The starting design was a nanobody modelled against a bifunctional DNA primase/polymerase from Streptomyces, an enzyme of a class that can both start and extend DNA strands; the sequence used may be only one domain of it. Every structure here was computed, and the binding outcomes are likewise predictions, with no laboratory affinity measurement behind them. Residue numbers run straight along each chain, not by an antibody scheme.

Target sequence: MLPDELTTRDRWVRRSAAKVPLTSAGMAASSTDPQTWSTYKNAAASTVGVGLGFVLSDEDDVVCLDLDHCLNPLTGQLAPWAAAILRDAGATYVEVSPSGDGLHIWGRASVRQGRRIRRPDGTAVEVYGTDRYIAMTGRRHGSCPSLLADLSAVVSKLTA

Starting nanobody: QVQLQESGGGLVQAGGSLRLSCAASEHISNLLYLGWFRQAPGKEREFVAAISWSSDITYYADSVKGRFTISRDNAKRTQYLQMSSLKPEDTAVYYCAAIQYLKKGNLDELIIYWGQGTQVTVSS

This is the structural model for those sequences.
């Protein structure tokens, strides 16, 4: 079940197989043009494309941490760096990315600009808060709750 | 429907090599990963290796890193497991697997196809 904090926002799009954002009617959508976004109900009722996306906006503090290549797709085992981030994030909504080997950690934090973190230990994280759509899979990671936690400390630690 | 068929198993002496193959009977759309598991008598099935369908990203169990190599030939719908420096503890039935994402409404569903298994026996 997707978090109510996301489904009650009118910032939904469809997505193509090539990850291009689309309106519910199949026209080009944009992560910076609210006229191309829809309610969750309308996006979910559409058969355009292959799935859903949610648009991040500076109108609230919803953020997504995008962890790349951190999850064994067959066993679910996490890279040590990703496990540490998940531990710090605590009880918050997490889903498996479309690639099957990444995670989207959802929560709340103040993020003015997107950040990309790469480290020698294999850390590969992007932090997004505005002007980006995120593909939604609905594949919950583990038994995480369907709610958004405060990720301010986690984001601060990642960006320090 | 879709069937995965392993081949290449057999008896080999410790230190030897084997190459396992796994072919799909027909095209599987939206594949994400191909992989191998193994199960020794009296033990739980354990992960061996995986490879992304669309890239060269691979995963290996620690017990086989450096000795086993997974590869694929997408045109032949076949994956391979090259096993080298084999040890008696590698003795097991080896199962190939394929992971497919299918849409179920607006959300994704994971489907795993399994092979029937091929015996690998490593004598000391």
């Amino acid at each position: 079940m997707l978090p109510d904090e996301l489904t009650t926002r009118d910032r939904w799009v469809r997505r193509s197989a090539a990850k291009v954002p689309l309106t519910s009617a199949g026209m080009a959508a944009s992560s910076t043009d609210p006229q191309t976004w829809s309610t969750y109900k309308n996006a979910a009722a559409s058969t355009v494309g292959v799935g859903l996306g949610f648009v991040l906006s500076d109108e609230d503090d919803v953020v997504c941490l995008d962890l790349d290549h951190c999850l064994n797709p067959l066993t679910g085992q996490l890279a040590p760096w990703a496990a540490a981030i998940l531990r710090d994030a605590g009880a918050t909504y997490v889903e498996v990315s479309p690639s099957g080997d990444g995670l989207h950690i959802w929560g709340r934090a103040s993020v003015r600009q997107g950040r990309r973190i790469r480290r020698p230990d294999g850390t590969a994280v992007e932090v997004y808060g505005t002007d980006r759509y995120i593909a939604m899979t609905g594949r919950r990671h583990g038994s995480c709750p369907s709610l958004l936690a405060d990720l301010s400390a986690v984001v601060s630690k990642l960006t320090a | 429907q879709v069937q995965l068929q392993e081949s290449g198993g057999g008896l080999v002496q410790a230190g030897g090599s084997l190459r396992l193959s796994c072919a799909a009977s027909e095209h599987i759309s939206n594949l994400l990963y191909l992989g191998w598991f193994r199960q020794a008598p009296g033990k739980e099935r354990e992960f061996v290796a995986a490879i992304s369908w669309s890239s060269d990203i691979t995963y290996y169990a620690d017990s086989v890193k450096g000795r086993f190599t997974i590869s694929r030939d997408n045109a032949k719908r076949t994956q391979y497991l090259q096993m080298s420096s084999l040890k008696p503890e590698d003795t097991a039935v080896y199962y190939c697997a394929a992971i497919q994402y299918l849409k179920k409404g607006n959300l994704d569903e994971l489907i795993i196809y399994w092979g029937q298994g091929t015996q690998v026996t490593v004598s000391s």

In the model, all three CDRs met the target, helped by two framework phenylalanines. Phe37 and Phe47 sat against a target loop around Leu74, which CDR2's Ala50 and CDR3's Ile99 also touched. Tyr33 in CDR1 and Tyr59 in CDR2 both reached the target's Asp101, and Ile57 lay on His69. CDR3 covered the more polar side: Tyr101 and Leu110 met Arg139, Asn106 bonded to Arg14, and Leu107 and Asp108 lined Thr137. One awkward spot was the binder's Lys103, which sat near the target's Arg14, like charge facing like.

The first variant carried N106Q, in the middle of CDR3. Asn106 hydrogen-bonded to the target's Arg14 and to the backbone of Ala44, and packed against Ala44 and Leu52. Incorporating N106Q was predicted to reduce affinity, so Asn106 stayed. The model did not place Gln106 reliably, so no new contacts can be read. Gln keeps the amide but is longer, and probably fitted this spot less well.

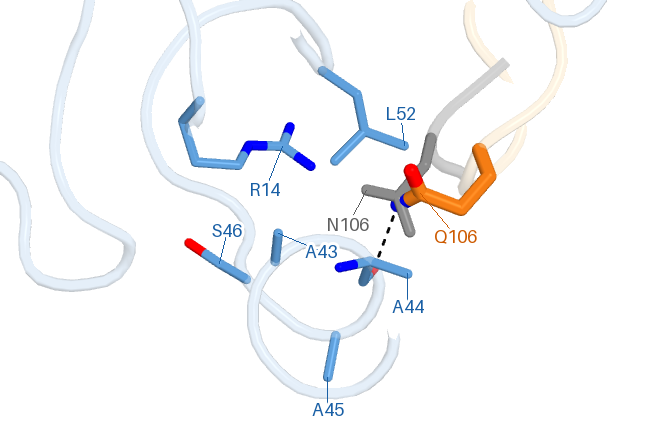
N106Q in close-up, with the old side chain in gray, the new one in orange and target residues, including Arg14, Ala44 and Leu52, in blue. Dashes in these pictures mark polar contacts in a single prediction; the discussion ignores those that don't recur across predictions.

Next came Y101K, also in CDR3. Tyr101 packed on the target's Gly100 and Arg139 and hydrogen-bonded to Arg139. By the model's reckoning, the Y101K variant was a stronger binder than the running best, and Lys101 was carried forward. The lysine gave up those contacts and hydrogen-bonded to the backbone of the target's Pro98 instead. One bond replacing several contacts does not by itself explain the gain.

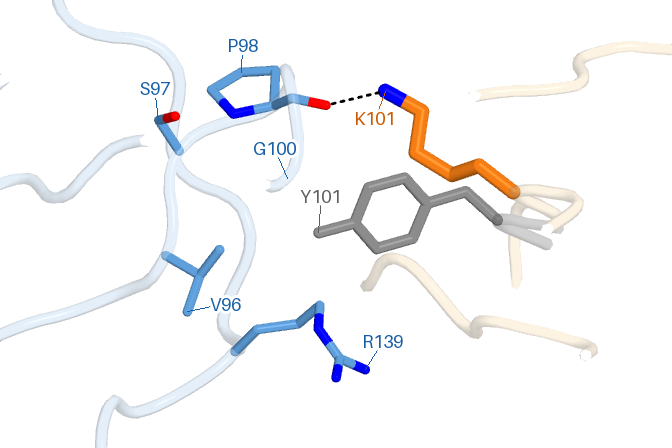
Y101K beside the target's Pro98, Gly100 and Arg139.

N106E returned to Asn106, which still held its bonds to the target's Arg14 and the Ala44 backbone. It was through N106E that the binder was modified, and its predicted affinity for the target fell sharply; the mutation was dropped. Glu106 hydrogen-bonded to the target's Tyr40 and kept packing on Ala44, but lost Arg14 and Leu52. Lys101 also lost its bond to Pro98, while Tyr59 gained packing on Asp101. An acid might have been expected to suit Arg14, but the model did not pair them; the added length may again have been a poor fit.

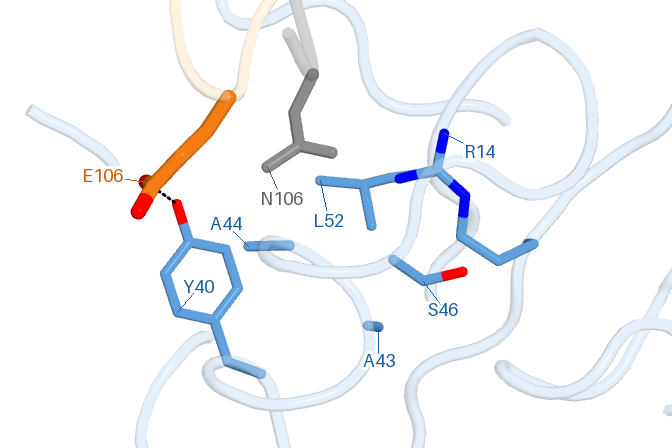
N106E, with the target's Arg14, Tyr40, Ala44 and Leu52 drawn.

The following variant combined N106E+L107V. Besides the Asn106 contacts already described, it altered Leu107, the next CDR3 residue, which packed on the target's Gly138. For N106E+L107V, predicted binding deteriorated markedly versus the running best, and neither mutation was kept. Glu106 retained only its packing on Ala44, and Val107 made no more than marginal contact with Thr137 and Gly138. Valine is shorter than leucine and may reach less far, but N106E alone had been predicted to do similar harm, so the part played by L107V cannot be separated.

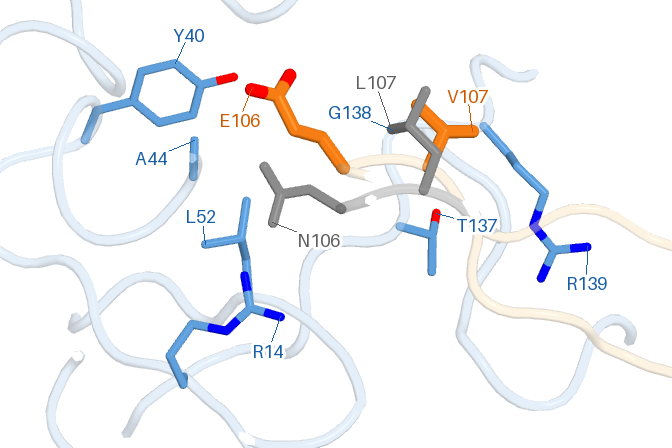
N106E+L107V, showing the target's Arg14, Ala44, Thr137 and Gly138 around the two changed positions.

Y59N moved to CDR2. Tyr59 packed on the target's Asn72 and Pro73 and hydrogen-bonded to Asp101. Computationally, the binder carrying Y59N bound far less favorably than the running best, and Tyr59 was retained. Asn59 had no dependable placement in the model. The likely cost was the aromatic ring, which a small polar side chain cannot replace against a proline.

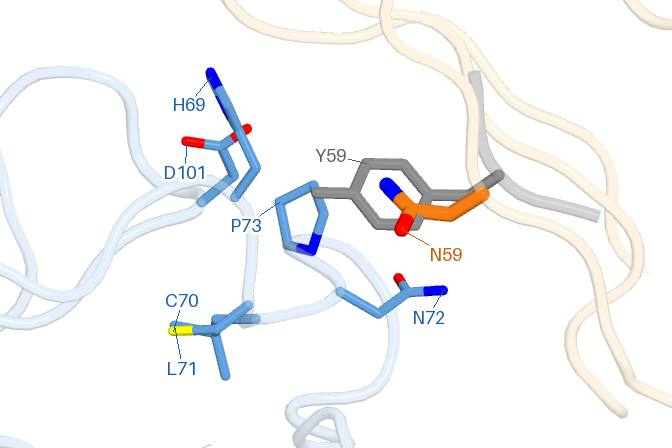
Y59N near the target's Asn72, Pro73 and Asp101.

L107F+L110F put phenylalanine at two CDR3 positions: Leu107, on the target's Gly138, and Leu110, on Arg139. The variant was flagged for a possible large loss of affinity, and both leucines stayed. Neither phenylalanine was placed with confidence. The bulkier ring may have been hard to fit at one site or both, but the pair was tried together and the result does not say which was at fault.

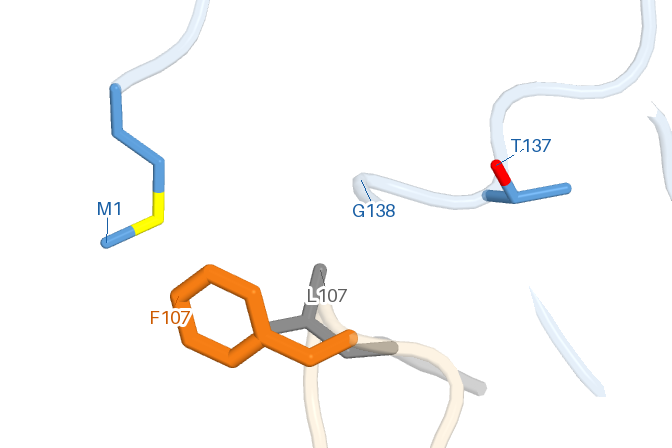
L107F laid onto the earlier design's pose, near the target's Met1, Thr137 and Gly138.

D108Y changed a CDR3 residue with several roles. Asp108 formed a salt bridge with the target's Arg15, shared a backbone-to-backbone hydrogen bond with Thr137, and packed on Thr137 and Arg139. Incorporating D108Y was predicted to reduce affinity, so the aspartate remained. Tyr108 hydrogen-bonded to the backbone of the target's Val50 and packed on that residue, and Phe37 gained contact with Thr75, but the Arg15 and Thr137 contacts disappeared, as did Lys101's bond to Pro98. Losing the negative charge opposite Arg15 is the plainest likely reason.

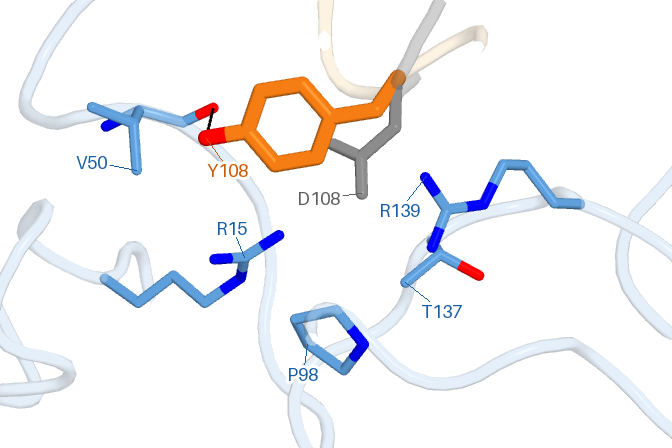
D108Y, with the target's Arg15, Val50 and Thr137 among the residues drawn.

Y59L+D108L replaced two residues at once: Tyr59, with its contacts to the target's Asn72, Pro73 and Asp101, and Asp108, with its salt bridge to Arg15 and its hold on Thr137. By the model's reckoning, the Y59L+D108L variant was a much weaker binder than the running best, and both original residues were kept. Neither leucine was confidently positioned. Leucine offers no hydrogen bond for one acidic partner and no charge for a basic one, which may explain the drop, though the shares of the two mutations remain unknown.

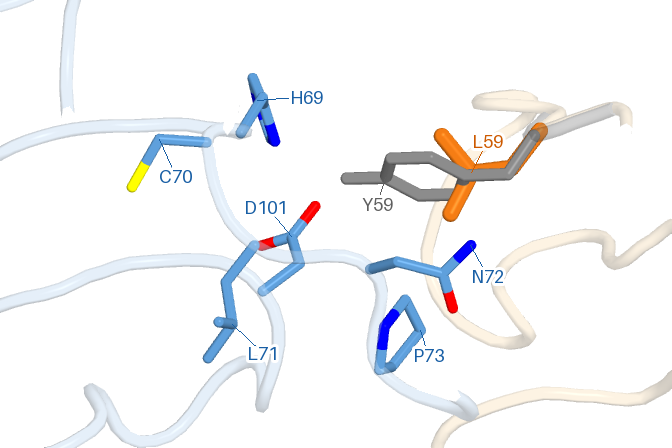
Y59L laid onto the earlier design's pose, with the target's Leu71, Asn72, Pro73 and Asp101 nearby.

D108E+L110Y again altered two CDR3 positions: Asp108, bridging to the target's Arg15 and bonded to Thr137, and Leu110, packed on Arg139. It was through D108E+L110Y that the binder was modified, and its predicted affinity for the target rose; both mutations joined the running best. Glu108 preserved the salt bridge and the backbone bond, while Tyr110 still packed on Arg139. Phe37 gained Thr75 and Tyr59 gained Asp101, though Tyr33 lost its bond to the Ser99 backbone. Keeping the acid probably mattered, but the gain belongs to the pair.

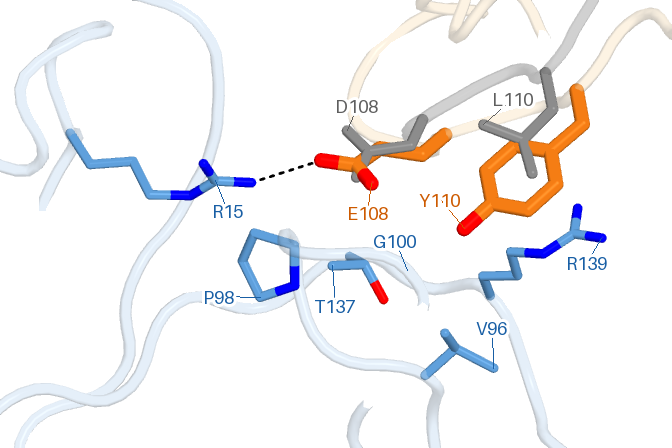
D108E+L110Y facing the target's Arg15, Thr137 and Arg139.

Y33W changed CDR1. Tyr33 packed on the target's Pro73 and Asp101 and hydrogen-bonded to Asp101. For Y33W, predicted binding improved greatly over the running best, and Trp33 was carried forward. It kept the packing on Pro73 and Asp101, and exchanged the Asp101 bond for one to the backbone of Ser99. Tryptophan's larger aromatic surface probably suits the proline here.

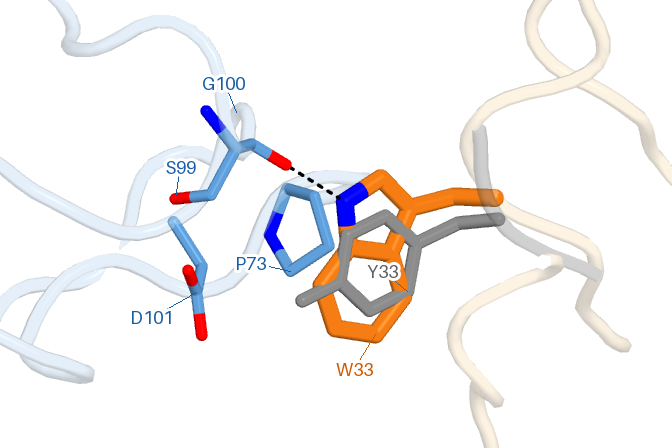
Y33W against the target's Pro73, Ser99 and Asp101.

E108N tested the new Glu108, which held the salt bridge to the target's Arg15, the backbone bond to Thr137 and packing on Thr137. Computationally, the binder carrying E108N bound unfavorably compared with the running best, so the glutamate stayed. Asn108 still hydrogen-bonded to Arg15 and kept the backbone bond, but it has no charge to offer the arginine, a likely reason for the loss.

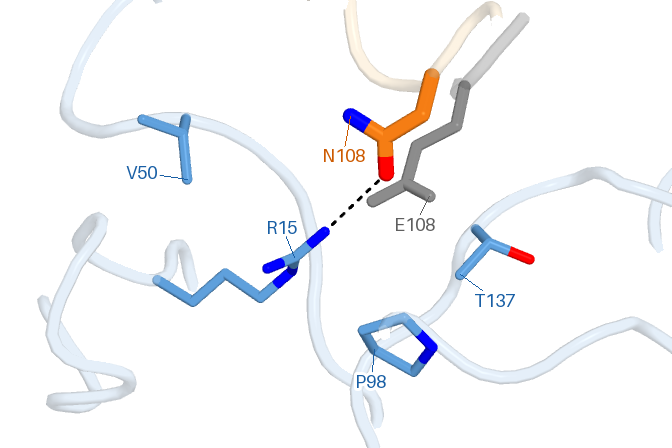
E108N, with the target's Arg15 and Thr137 among the residues shown.

L32I+N106K joined a CDR1 mutation to one in CDR3. Leu32 packed on the target's Ser99; Asn106 still bonded to Arg14 and the Ala44 backbone and packed on Ala44 and Leu52. The variant was flagged for a possible loss of affinity, and neither mutation was adopted. Ile32 hardly reached Ser99, and Lys106 kept only Ala44. A positive charge near Arg14 is a probable handicap, but the effect of L32I was not isolated.

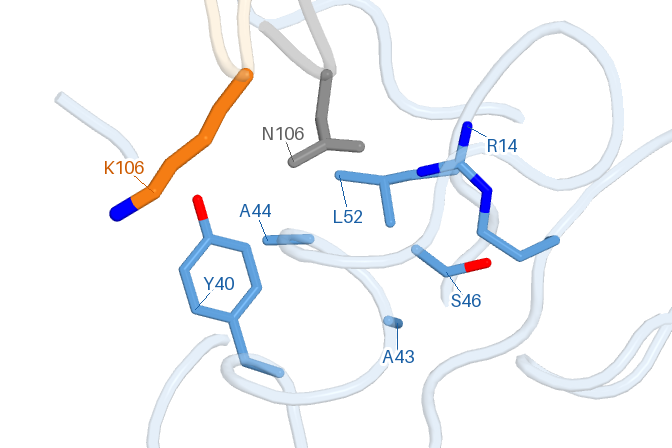
N106K near the target's Arg14, Ala44 and Leu52.

E108S tried a short, neutral side chain in place of Glu108, with its Arg15 salt bridge and Thr137 contacts. Incorporating E108S was predicted to reduce affinity, and Glu108 remained. Ser108 kept the backbone bond to the target's Thr137 and packed on Arg139, but lost Arg15. The backbone bond alone was evidently not enough in the model, which again points to the missing charge.

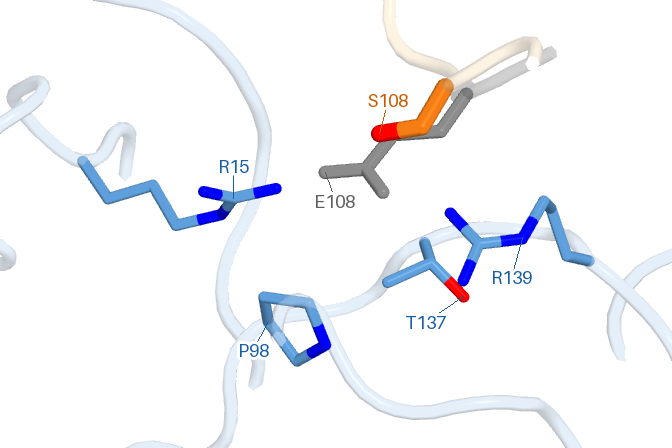
E108S, showing the target's Arg15, Thr137 and Arg139.

Y110W swapped one aromatic residue for another near the end of CDR3, where Tyr110 packed on the target's Arg139. By the model's reckoning, the Y110W variant was about as good a binder as the running best, so Tyr110 was left in place. Trp110 touched Pro73, Val96 and Gly100 as well as Arg139. The contacts do not explain why this wider reach brought no predicted benefit.

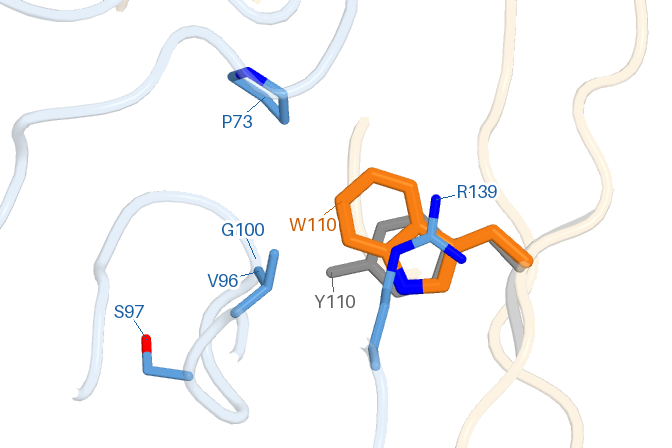
Y110W, with the target's Pro73, Val96, Gly100 and Arg139 around it.

I57Y+K101I paired a CDR2 mutation with one in CDR3. Ile57 packed on the target's His69, and Lys101 hydrogen-bonded to the Pro98 backbone. It was through I57Y+K101I that the binder was modified, and its predicted affinity for the target held about steady; the running best was unchanged. Tyr57 still packed on His69, while Ile101, which cannot form a side-chain hydrogen bond, made only slight contact with Pro98. Either neither change mattered much, or their effects offset each other.

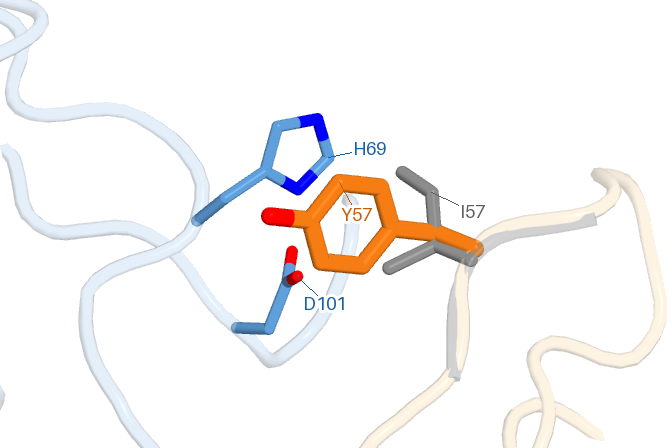
I57Y beside the target's His69 and Asp101.

Y59T came back to CDR2's Tyr59, which by now packed on the target's Leu71, Asn72, Pro73 and Asp101 and hydrogen-bonded to Asp101. For Y59T, predicted binding deteriorated severely versus the running best, and the tyrosine was kept. Thr59 could not be placed with confidence. Threonine retains a hydroxyl but lacks the ring and the length, so the hydroxyl alone probably cannot do tyrosine's work.

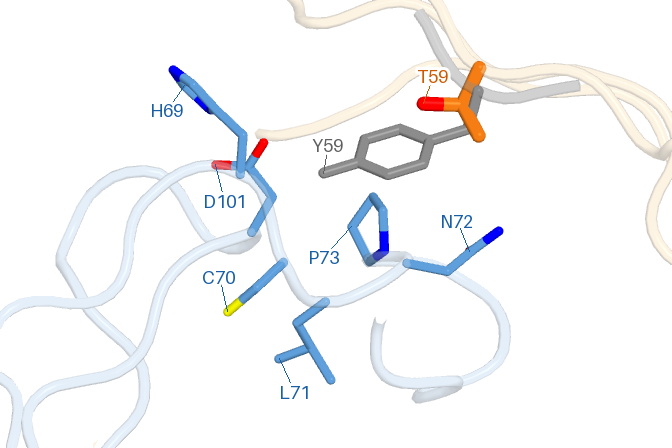
Y59T laid onto the earlier design's pose, with the target's Leu71, Asn72, Pro73 and Asp101 drawn.

The overall best was therefore the variant carrying Y33W+Y101K+D108E+L110Y, predicted to bind much more strongly than the starting design.

Final nanobody: QVQLQESGGGLVQAGGSLRLSCAASEHISNLLWLGWFRQAPGKEREFVAAISWSSDITYYADSVKGRFTISRDNAKRTQYLQMSSLKPEDTAVYYCAAIQKLKKGNLEEYIIYWGQGTQVTVSS

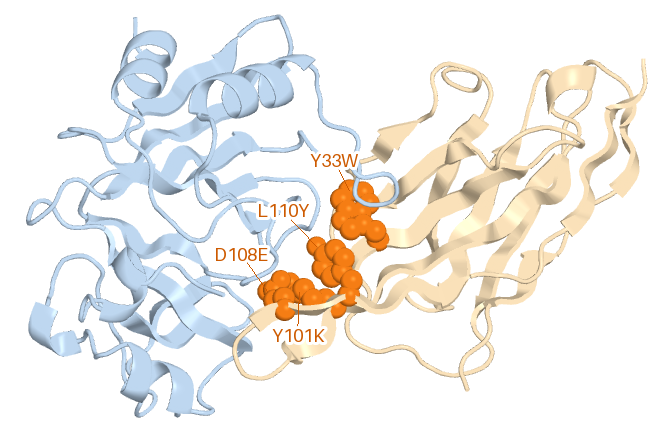
The whole final complex, with the target in pale blue, the binder in pale orange, and the side chains that differ from the start as orange spheres.

Taken together, the predictions favor a binder that sets aromatic side chains against the target's Pro73 and Asp101 and an acid against its Arg15. Position 59 looked the least tolerant: tyrosine was favored, and asparagine and threonine were each predicted to be very costly. At position 33, tryptophan was favored over tyrosine. Position 108 favored a negative charge, since tyrosine, asparagine and serine all fell short; glutamate served well, though it arrived together with L110Y, so its edge over aspartate is unproven. Position 106 favored asparagine, compact and uncharged, beside Arg14 and Ala44. Glutamine and glutamate were each predicted to be worse, as was lysine in company with L32I.

Other positions call for more caution. Position 110 accepted tyrosine or tryptophan against Arg139, while phenylalanine was tried only alongside L107F. Leucine at 107 is the safer choice, though neither replacement was tested alone. Lysine at 101 was favored over tyrosine, yet its bond to Pro98 may not be essential. Phe37 and Phe47 cover the loop around Leu74 and were never varied, so keeping them is prudent rather than proven. The main things to avoid are small or purely greasy side chains at 59, loss of the acid at 108, and longer or charged replacements at 106.